Interviewer: What is the target, and where is the site?

Designer: It is the histidine utilization repressor from Alphaproteobacteria, possibly just one domain. The site spans several strands and neighbouring loops.

Interviewer: The target sequence is: MEHSRKQVAPLYQKIKDHILNKIASGAWQPAERVPSENELVKEFDVSRMTTNRALKELTSEGYLVRVAGVGTFVADLHAQSHPLEIHNIAEEIRGRGHQHSAQVLSLDQLPATDSVAAQLNMAIGEPVFHSVILHLEQHIPIQIEDRFVNAAVAPDYGAQDFTCITPYDYLMRIAPLQKAEHVVKAILPKADVRDALQMTADEPCLLIKRRTWTRGKVASSAMLYHPGSRYELSGRFRP

The starting 77-residue minibinder is: QEPRYRFTVRFPGDDFELLLRFLREPHRAFSDDDDDDGDFIARVSPEPDDDGEPAFVVTFVLTRRQFRKLLRLLASQ

Structure prediction before any mutation:
């Protein structure tokens, strides 16, 4: 009689899971220094080769950034993408010392259409969540967030109260973000977006199309609409 | 307080990458004199162009020293 093979997590995987849990819980923030190889060797009582493998894998996967001679840091997707800062709207508003609020216009679960399946790199007909949220700064509309989420990545997304937590904050807590892509456009919005954002007829919209990955999968695809008269991207760059 | 100078550049609303290349390239010319000018602040908003098409408008708010550096760079062309 042959015994079934035992599946035992390799030691480097335990270290990876520890780091990913610290990132997902918010205990380690973007750009924060993570323990050195030496500190991890001591903490886990494992070889330097084991810790080096864990750190190298997380770095190649986009969760960490190594700076030679300085240390290893949690990846900061905003700092790596471009010199202009693209933050989550609630962070931007609170960073200005202003009040953020949100109105959930819709939140549904549906099968992925051809277009949504392509955006999320998933099979047509598989379950997705679709949320449309109006974000307000000092009670003035500032962003419509039109987001599709892979239900396999976030099965409880539809049960969340997005007036209390943003979709980004929720997704970050359940699965650490690995990578983000942005496409930024200036557009003339459709009437429903214009009306919801209380925009004038000739006012352009700043559109940010954001796709995010976790654990090798596209977690969400969002269209973020901003009134051009009330929103701007800004950033510092060294001349 | 020193007066602030504005420098404005327009980019097509469907070509954010061109805008990003512009923001990355000018810093090279300025960085040759790296003593005490501080970082430039760039703000990007959408506005209609002369034809009514959506465009990115990039605004730099510059100190006098930064503005003089920019003028010298442009004149060296």
């Amino acid at each position: 009689m042959e015994h079934s093979r035992k599946q035992v997590a390799p030691l480097y995987q335990k270290i990876k899971d520890h780091i990913l849990n610290k990132i997902a819980s918010g205990a380690w923030q973007p750009a924060e220094r993570v323990p050195s190889e030496n500190e991890l060797v001591k903490e886990f009582d494992v070889s330097r080769m084991t810790t080096n493998r864990a750190l190298k894998e997380l770095t190649s996967e986009g969760y960490l950034v190594r700076v030679a001679g300085v240390g290893t840091f949690v990846a900061d997707l905003h700092a790596q993408s471009h010199p202009l800062e693209i933050h989550n709207i609630a962070e931007e508003i609170r960073g200005r010392g202003h009040q953020h609020s949100a109105q959930v216009l819709s939140l549904d679960q549906l099968p992925a259409t051809d277009s949504v399946a392509a955006q999320l790199n998933m099979a047509i007909g598989e379950p997705v969540f679709h949320s449309v949220i109006l974000h307000l700064e000092q009670h003035i509309p500032i962003q419509i967030e039109d987001r599709f989420v892979n239900a396999a990545v976030a099965p409880d997304y539809g049960a969340q109260d997005f007036t209390c937590i943003t979709p980004y904050d929720y997704l970050m807590r359940i699965a650490p973000l690995q990578k983000a892509e942005h496409v930024v456009k200036a557009i003339l919005p459709k009437a429903d977006v214009r009306d919801a954002l209380q925009m004038t007829a000739d006012e352009p919209c700043l559109l940010i199309k954001r796709r995010t990955w976790t654990r090798g999968k596209v977690a969400s695809s969002a269209m973020l609409y901003h009134p051009g008269s009330r929103y701007e991207l800004s950033g510092r760059f060294r001349p | 307080q020193e007066p602030r100078y504005r420098f404005t550049v327009r980019f097509p609303g469907d070509d954010f990458e061109l805008l990003l290349r512009f923001l990355r390239e000018p810093h090279r010319a300025f960085s040759d004199d790296d003593d005490d000018d501080g970082d430039f602040i760039a703000r990007v908003s959408p506005e209609p162009d002369d034809d009514g098409e959506p465009a990115f408008v990039v605004t730099f708010v510059l100190t006098r020293r930064q503005f003089r550096k920019l003028l010298r760079l442009l004149a060296s062309q």

How do they meet?

Designer: The binder's second strand pairs with target residues 233 to 237, while its first helix and third strand cover adjacent surface. Nothing here is measured; all structures and binding effects are computed.

Interviewer: The first variant is Phe16Tyr + Ala42Val + Phe56Leu. Phe16 touches target Leu84, Val184 and Leu233; Ala42, target Gly235 and Phe237; Phe56, target residues 184 to 186. The predicted consequence?

Designer: Improvement, and a large one. Tyr16 meets target His82, Val183 and Val184. Val42 keeps a backbone hydrogen bond to target Gly235 and reaches Leu84, while Leu56 retains the old contacts. The hydrophobic surfaces may fit better, though no substitution can be credited alone. This becomes the parent, the best design so far.

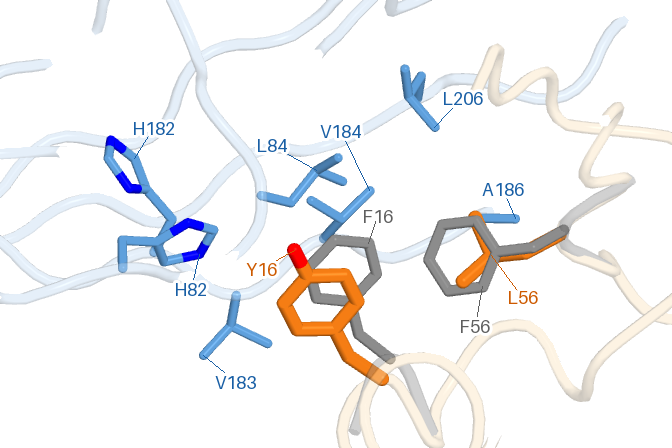
Phe16Tyr and Phe56Leu near target His82 and Val184, with old side chains gray, new ones orange and target residues blue. The close-ups each come from a single predicted structure, whose polar contacts are dashed; only those that persist from model to model count as bonds in the text.

Interviewer: Glu47 only grazes target Pro204. Is the binder predicted to be worse after Glu47Lys?

Designer: No, it binds better, and Lys47 is carried forward. It too just brushes that proline, so contacts don't explain the gain.

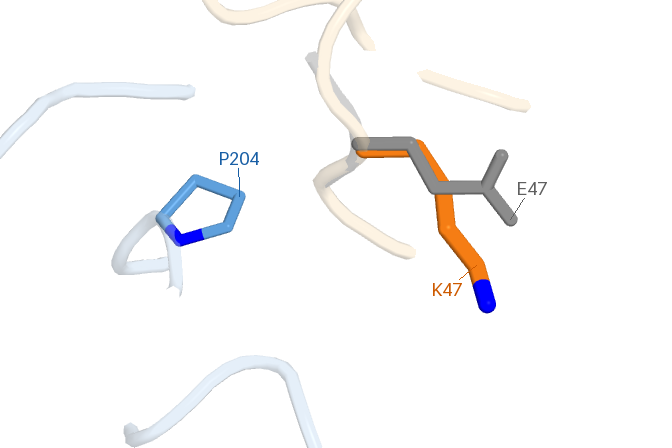
Glu47Lys beside target Pro204.

Interviewer: Pro26, in the first helix, has no lasting target contact. Should Pro26Val bind more tightly than the parent?

Designer: No, about as tightly. Val26 reaches target Phe237, but binder Arg24 loses it, so gains and losses may cancel. Pro26 stays.

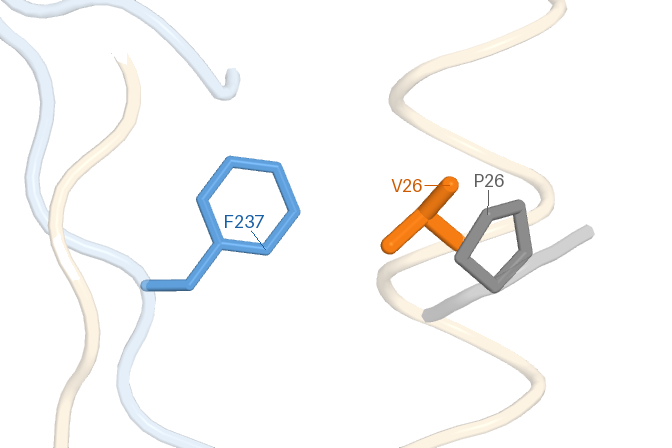
Pro26Val with target Phe237.

Interviewer: Leu20 rests on target Pro83, and Arg43 forms a salt bridge with target Glu232. Is Leu20Asp + Arg43Glu a predicted gain in affinity?

Designer: No, a large loss, with no reliable placement of the binder. Asp20 would put charge against a nonpolar ring and Glu43 would face a like charge; either could be responsible.

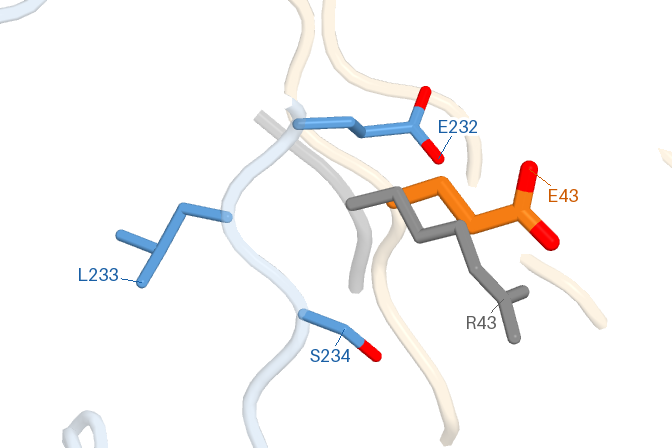
Arg43Glu near target Glu232, with the variant overlaid on the parent's pose.

Interviewer: Gly13, in a loop, makes a backbone hydrogen bond with target Ala186, and Ile41 lies against target Arg236. What is the forecast for Gly13Met + Ile41Leu?

Designer: Decline, a steep one. Met13 touches target Lys185 but loses the hydrogen bond, and Leu41 hardly reaches the target. The loop may need glycine's flexibility, or the strand may prefer beta-branched isoleucine.

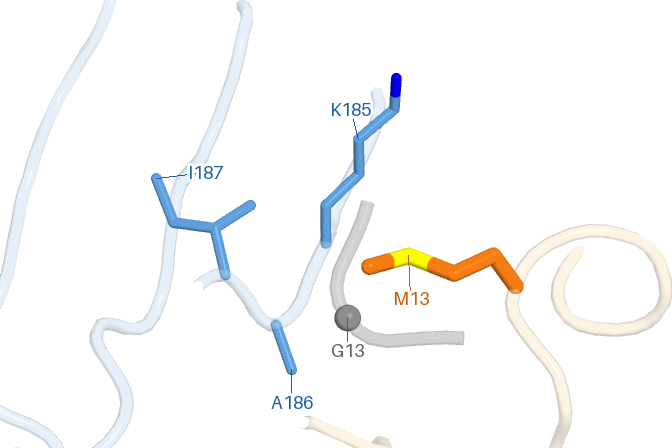
Gly13Met near target Lys185 and Ala186, with the parent overlaid on the variant's pose.

Interviewer: Gly13Glu + Tyr16Arg alters that same glycine and the tyrosine now contacting target Leu84, Val183 and Val184. Is it modelled as a worse binder?

Designer: Yes, much worse, and its position is uncertain. Arginine probably suits that hydrophobic patch poorly, and a side chain at 13 may again disturb the backbone bond.

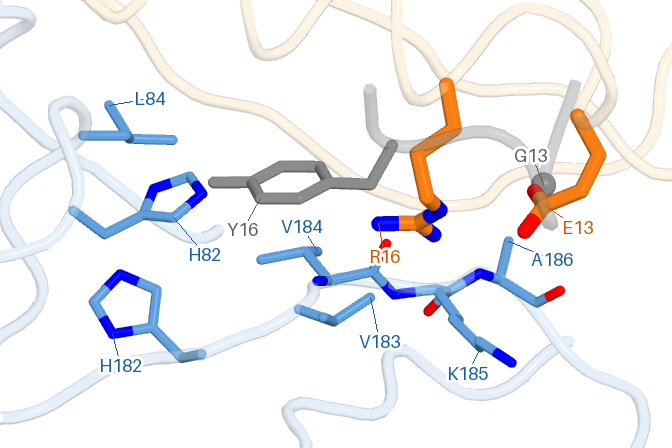
Gly13Glu and Tyr16Arg near target Val184 and Ala186, overlaid on the parent's pose.

Interviewer: Arg24 and Phe40 both touch target Phe237, and Phe40 also bonds to its backbone. Is tighter binding expected from Arg24Tyr + Phe40His?

Designer: No, far weaker. The binder shifts, Tyr24 makes no stable contact, and His40 touches target Phe237 without the backbone bond. A more polar ring may anchor this end of the strand poorly, though Tyr24 could share the blame.

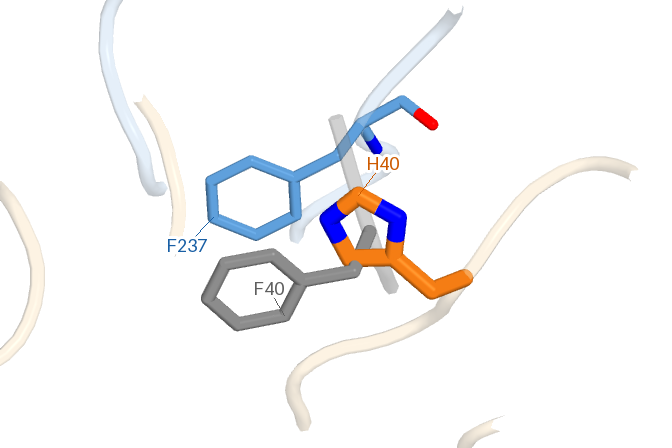
Phe40His against target Phe237.

Interviewer: Leu20 sits on target Pro83, while Val44 packs against target Leu233 and bonds to its backbone. Does Leu20Asn + Val44Ala raise predicted affinity?

Designer: No, it reduces it sharply, leaving no dependable pose. Both substitutions remove hydrophobic surface, and alanine is also a poorer strand former, which may loosen the pairing.

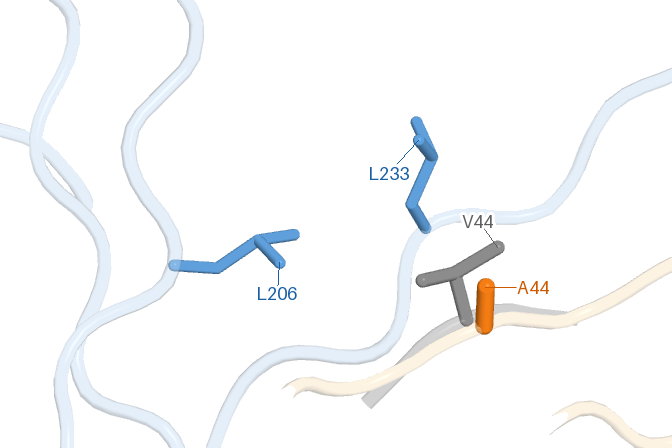
Val44Ala near target Leu206 and Leu233, overlaid on the parent's pose.

Interviewer: Now Arg43Gln + Pro46Ala + Leu56Arg. Arg43 pairs with target Glu232; Pro46 contacts target Ala186, residues 204 to 206 and Gly228; Leu56 covers target residues 184 to 186. The prediction?

Designer: Decline. It is severe, and no convincing complex emerges. Losing the salt bridge or pushing arginine against target Val184 could each be costly, but the three effects can't be separated.

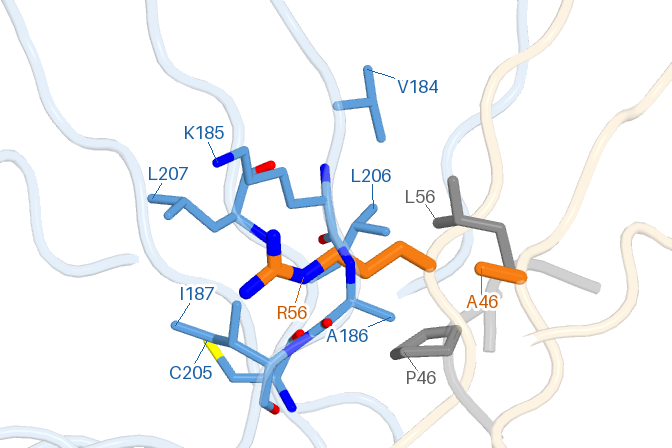
Pro46Ala and Leu56Arg near target Val184, Ala186 and Leu206, overlaid on the parent's pose.

Interviewer: Phe40Leu + Leu56Ala changes the residues lying on target Phe237 and Val184, respectively. Is predicted binding worse than the parent's?

Designer: Yes, far worse, again without a trustworthy pose. Both stay nonpolar but shrink, which suggests that at least one position needs bulk as well as hydrophobicity.

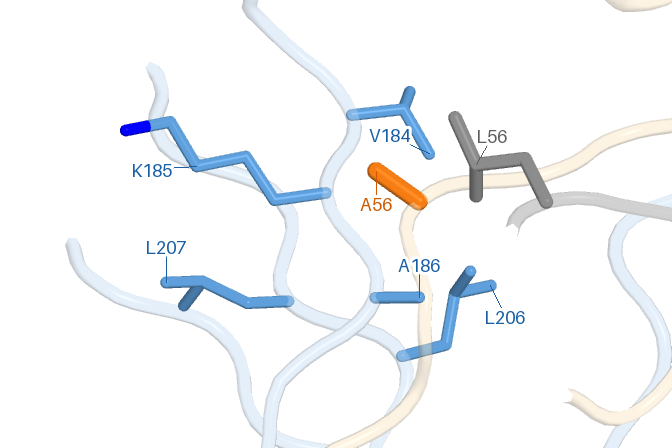
Leu56Ala near target Val184 and Ala186, overlaid on the parent's pose.

Interviewer: Leu62, on the third strand, makes no regular contact with the target. Is Leu62Val expected to bind more tightly?

Designer: No, less tightly. Val62 also stays off the target, so the interface offers no clear explanation. The binder's own packing may suffer.

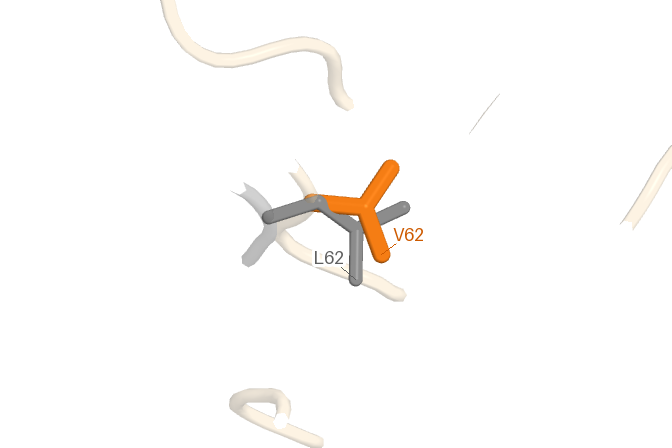
Leu62Val, with no target residue close enough to draw.

Interviewer: Ser45 makes a hydrogen bond to target Glu232. Is Ser45Arg computed to be a gain-of-affinity substitution?

Designer: No, affinity is essentially unchanged. Arg45 forms a salt bridge with that glutamate, but binder Arg43 already supplies one, so a second may add little. Ser45 stays.

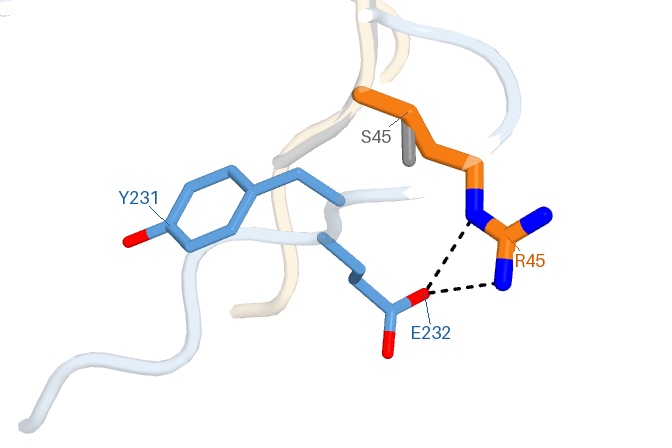
Ser45Arg beside target Tyr231 and Glu232.

Interviewer: Val44Ile + Pro46Ala changes the valine paired with target Leu233 and the proline nestled around target Leu206. A verdict on the modelled effect?

Designer: Improvement. Ile44 keeps the backbone bond and the packing, while Ala46 still touches target Ala186, Pro204 and Leu206. Binder Asp37 and Asp39 gain salt bridges to target Arg236. Isoleucine may fill the space better, or losing proline may relax the strand. This is the new parent, and it suggests that Pro46Ala was not the main problem in the earlier triple substitution.

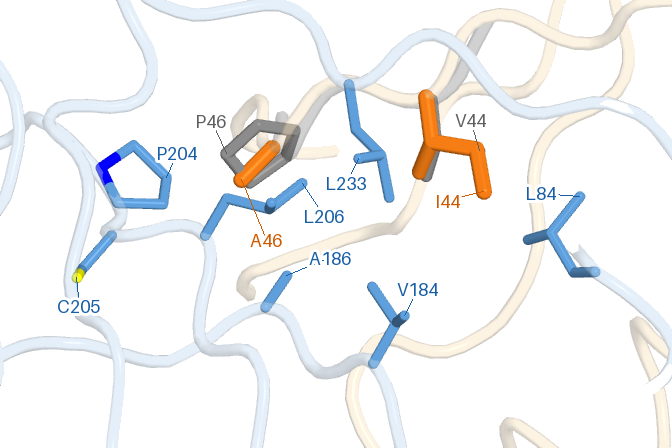
Val44Ile and Pro46Ala near target Ala186, Leu206 and Leu233.

Interviewer: Phe40 still holds target Phe237, whereas Val61 has no consistent target contact. Is the binder expected to be worse after Phe40Tyr + Val61Thr?

Designer: Yes, it binds worse. Tyr40 preserves the packing and backbone bond, and Thr61 stays clear of the target, but binder Asp37 loses its salt bridge. Either added hydroxyl might be unfavorable.

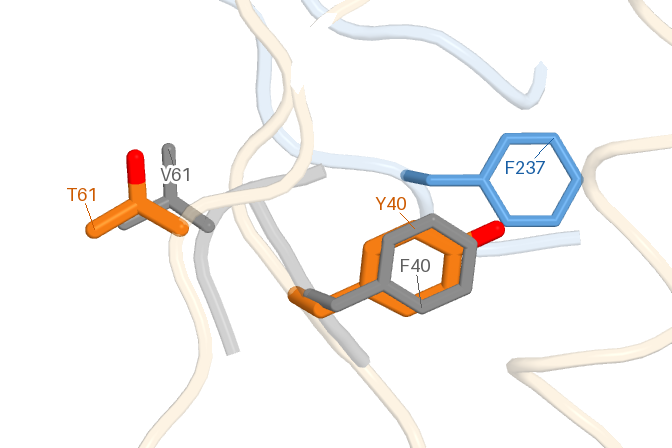
Phe40Tyr and Val61Thr, with target Phe237.

Interviewer: Phe40Tyr + Ser45Arg changes that phenylalanine and the serine, which now just skims target Leu206 and Tyr231. Is it predicted to bind more tightly?

Designer: No, less tightly. Tyr40 additionally touches target Pro239, and Arg45 contacts target Glu232 and bonds to the backbone of Ser229, yet binder Asp37 again loses its salt bridge. Since Ser45Arg was neutral in an earlier parent, tyrosine is the likelier cause.

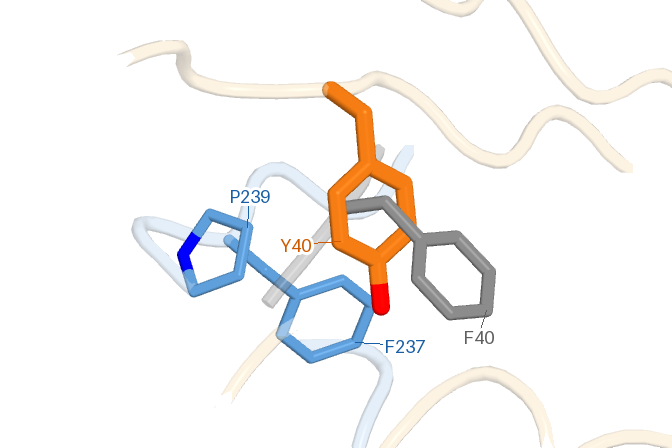
Phe40Tyr beside target Phe237 and Pro239.

Interviewer: Which design comes out best overall?

Designer: The one carrying Phe16Tyr + Ala42Val + Val44Ile + Pro46Ala + Glu47Lys + Phe56Leu. It is predicted to bind far better than the start, with a confidently modelled interface.

Its sequence is: QEPRYRFTVRFPGDDYELLLRFLREPHRAFSDDDDDDGDFIVRISAKPDDDGEPALVVTFVLTRRQFRKLLRLLASQ

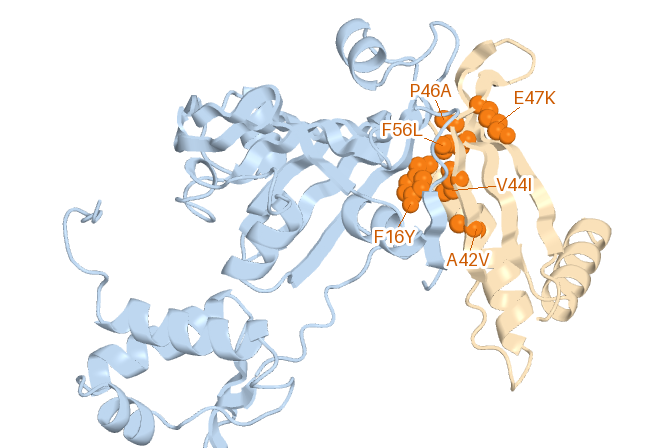
The final complex, with the target pale blue, the binder pale orange and the side chains that differ from the start as orange spheres.

Interviewer: So what does this target want from a binder?

Designer: The predictions favor a strand whose positions 40, 42 and 44 bond to the backbone of target Phe237, Gly235 and Leu233, with phenylalanine at 40 and beta-branched hydrophobic residues at 42 and 44. On the other side, they favor Gly13 bonding to target Ala186, with Tyr16 and Leu56 covering target Val184. Binder Leu20 stays nonpolar near target His82, and alanine suffices at 46. Binder Arg43 complements target Glu232, as Asp37 and Asp39 do target Arg236. Lys47 and Leu62 are preferred despite little or no contact.

Most substitutions came in groups, so the warnings are tentative. The predictions argue against replacing Gly13 or Phe40, placing charged or polar residues at 20, putting arginine at 16 or 56, shrinking 44 or 56 to alanine, and removing the positive charge at 43.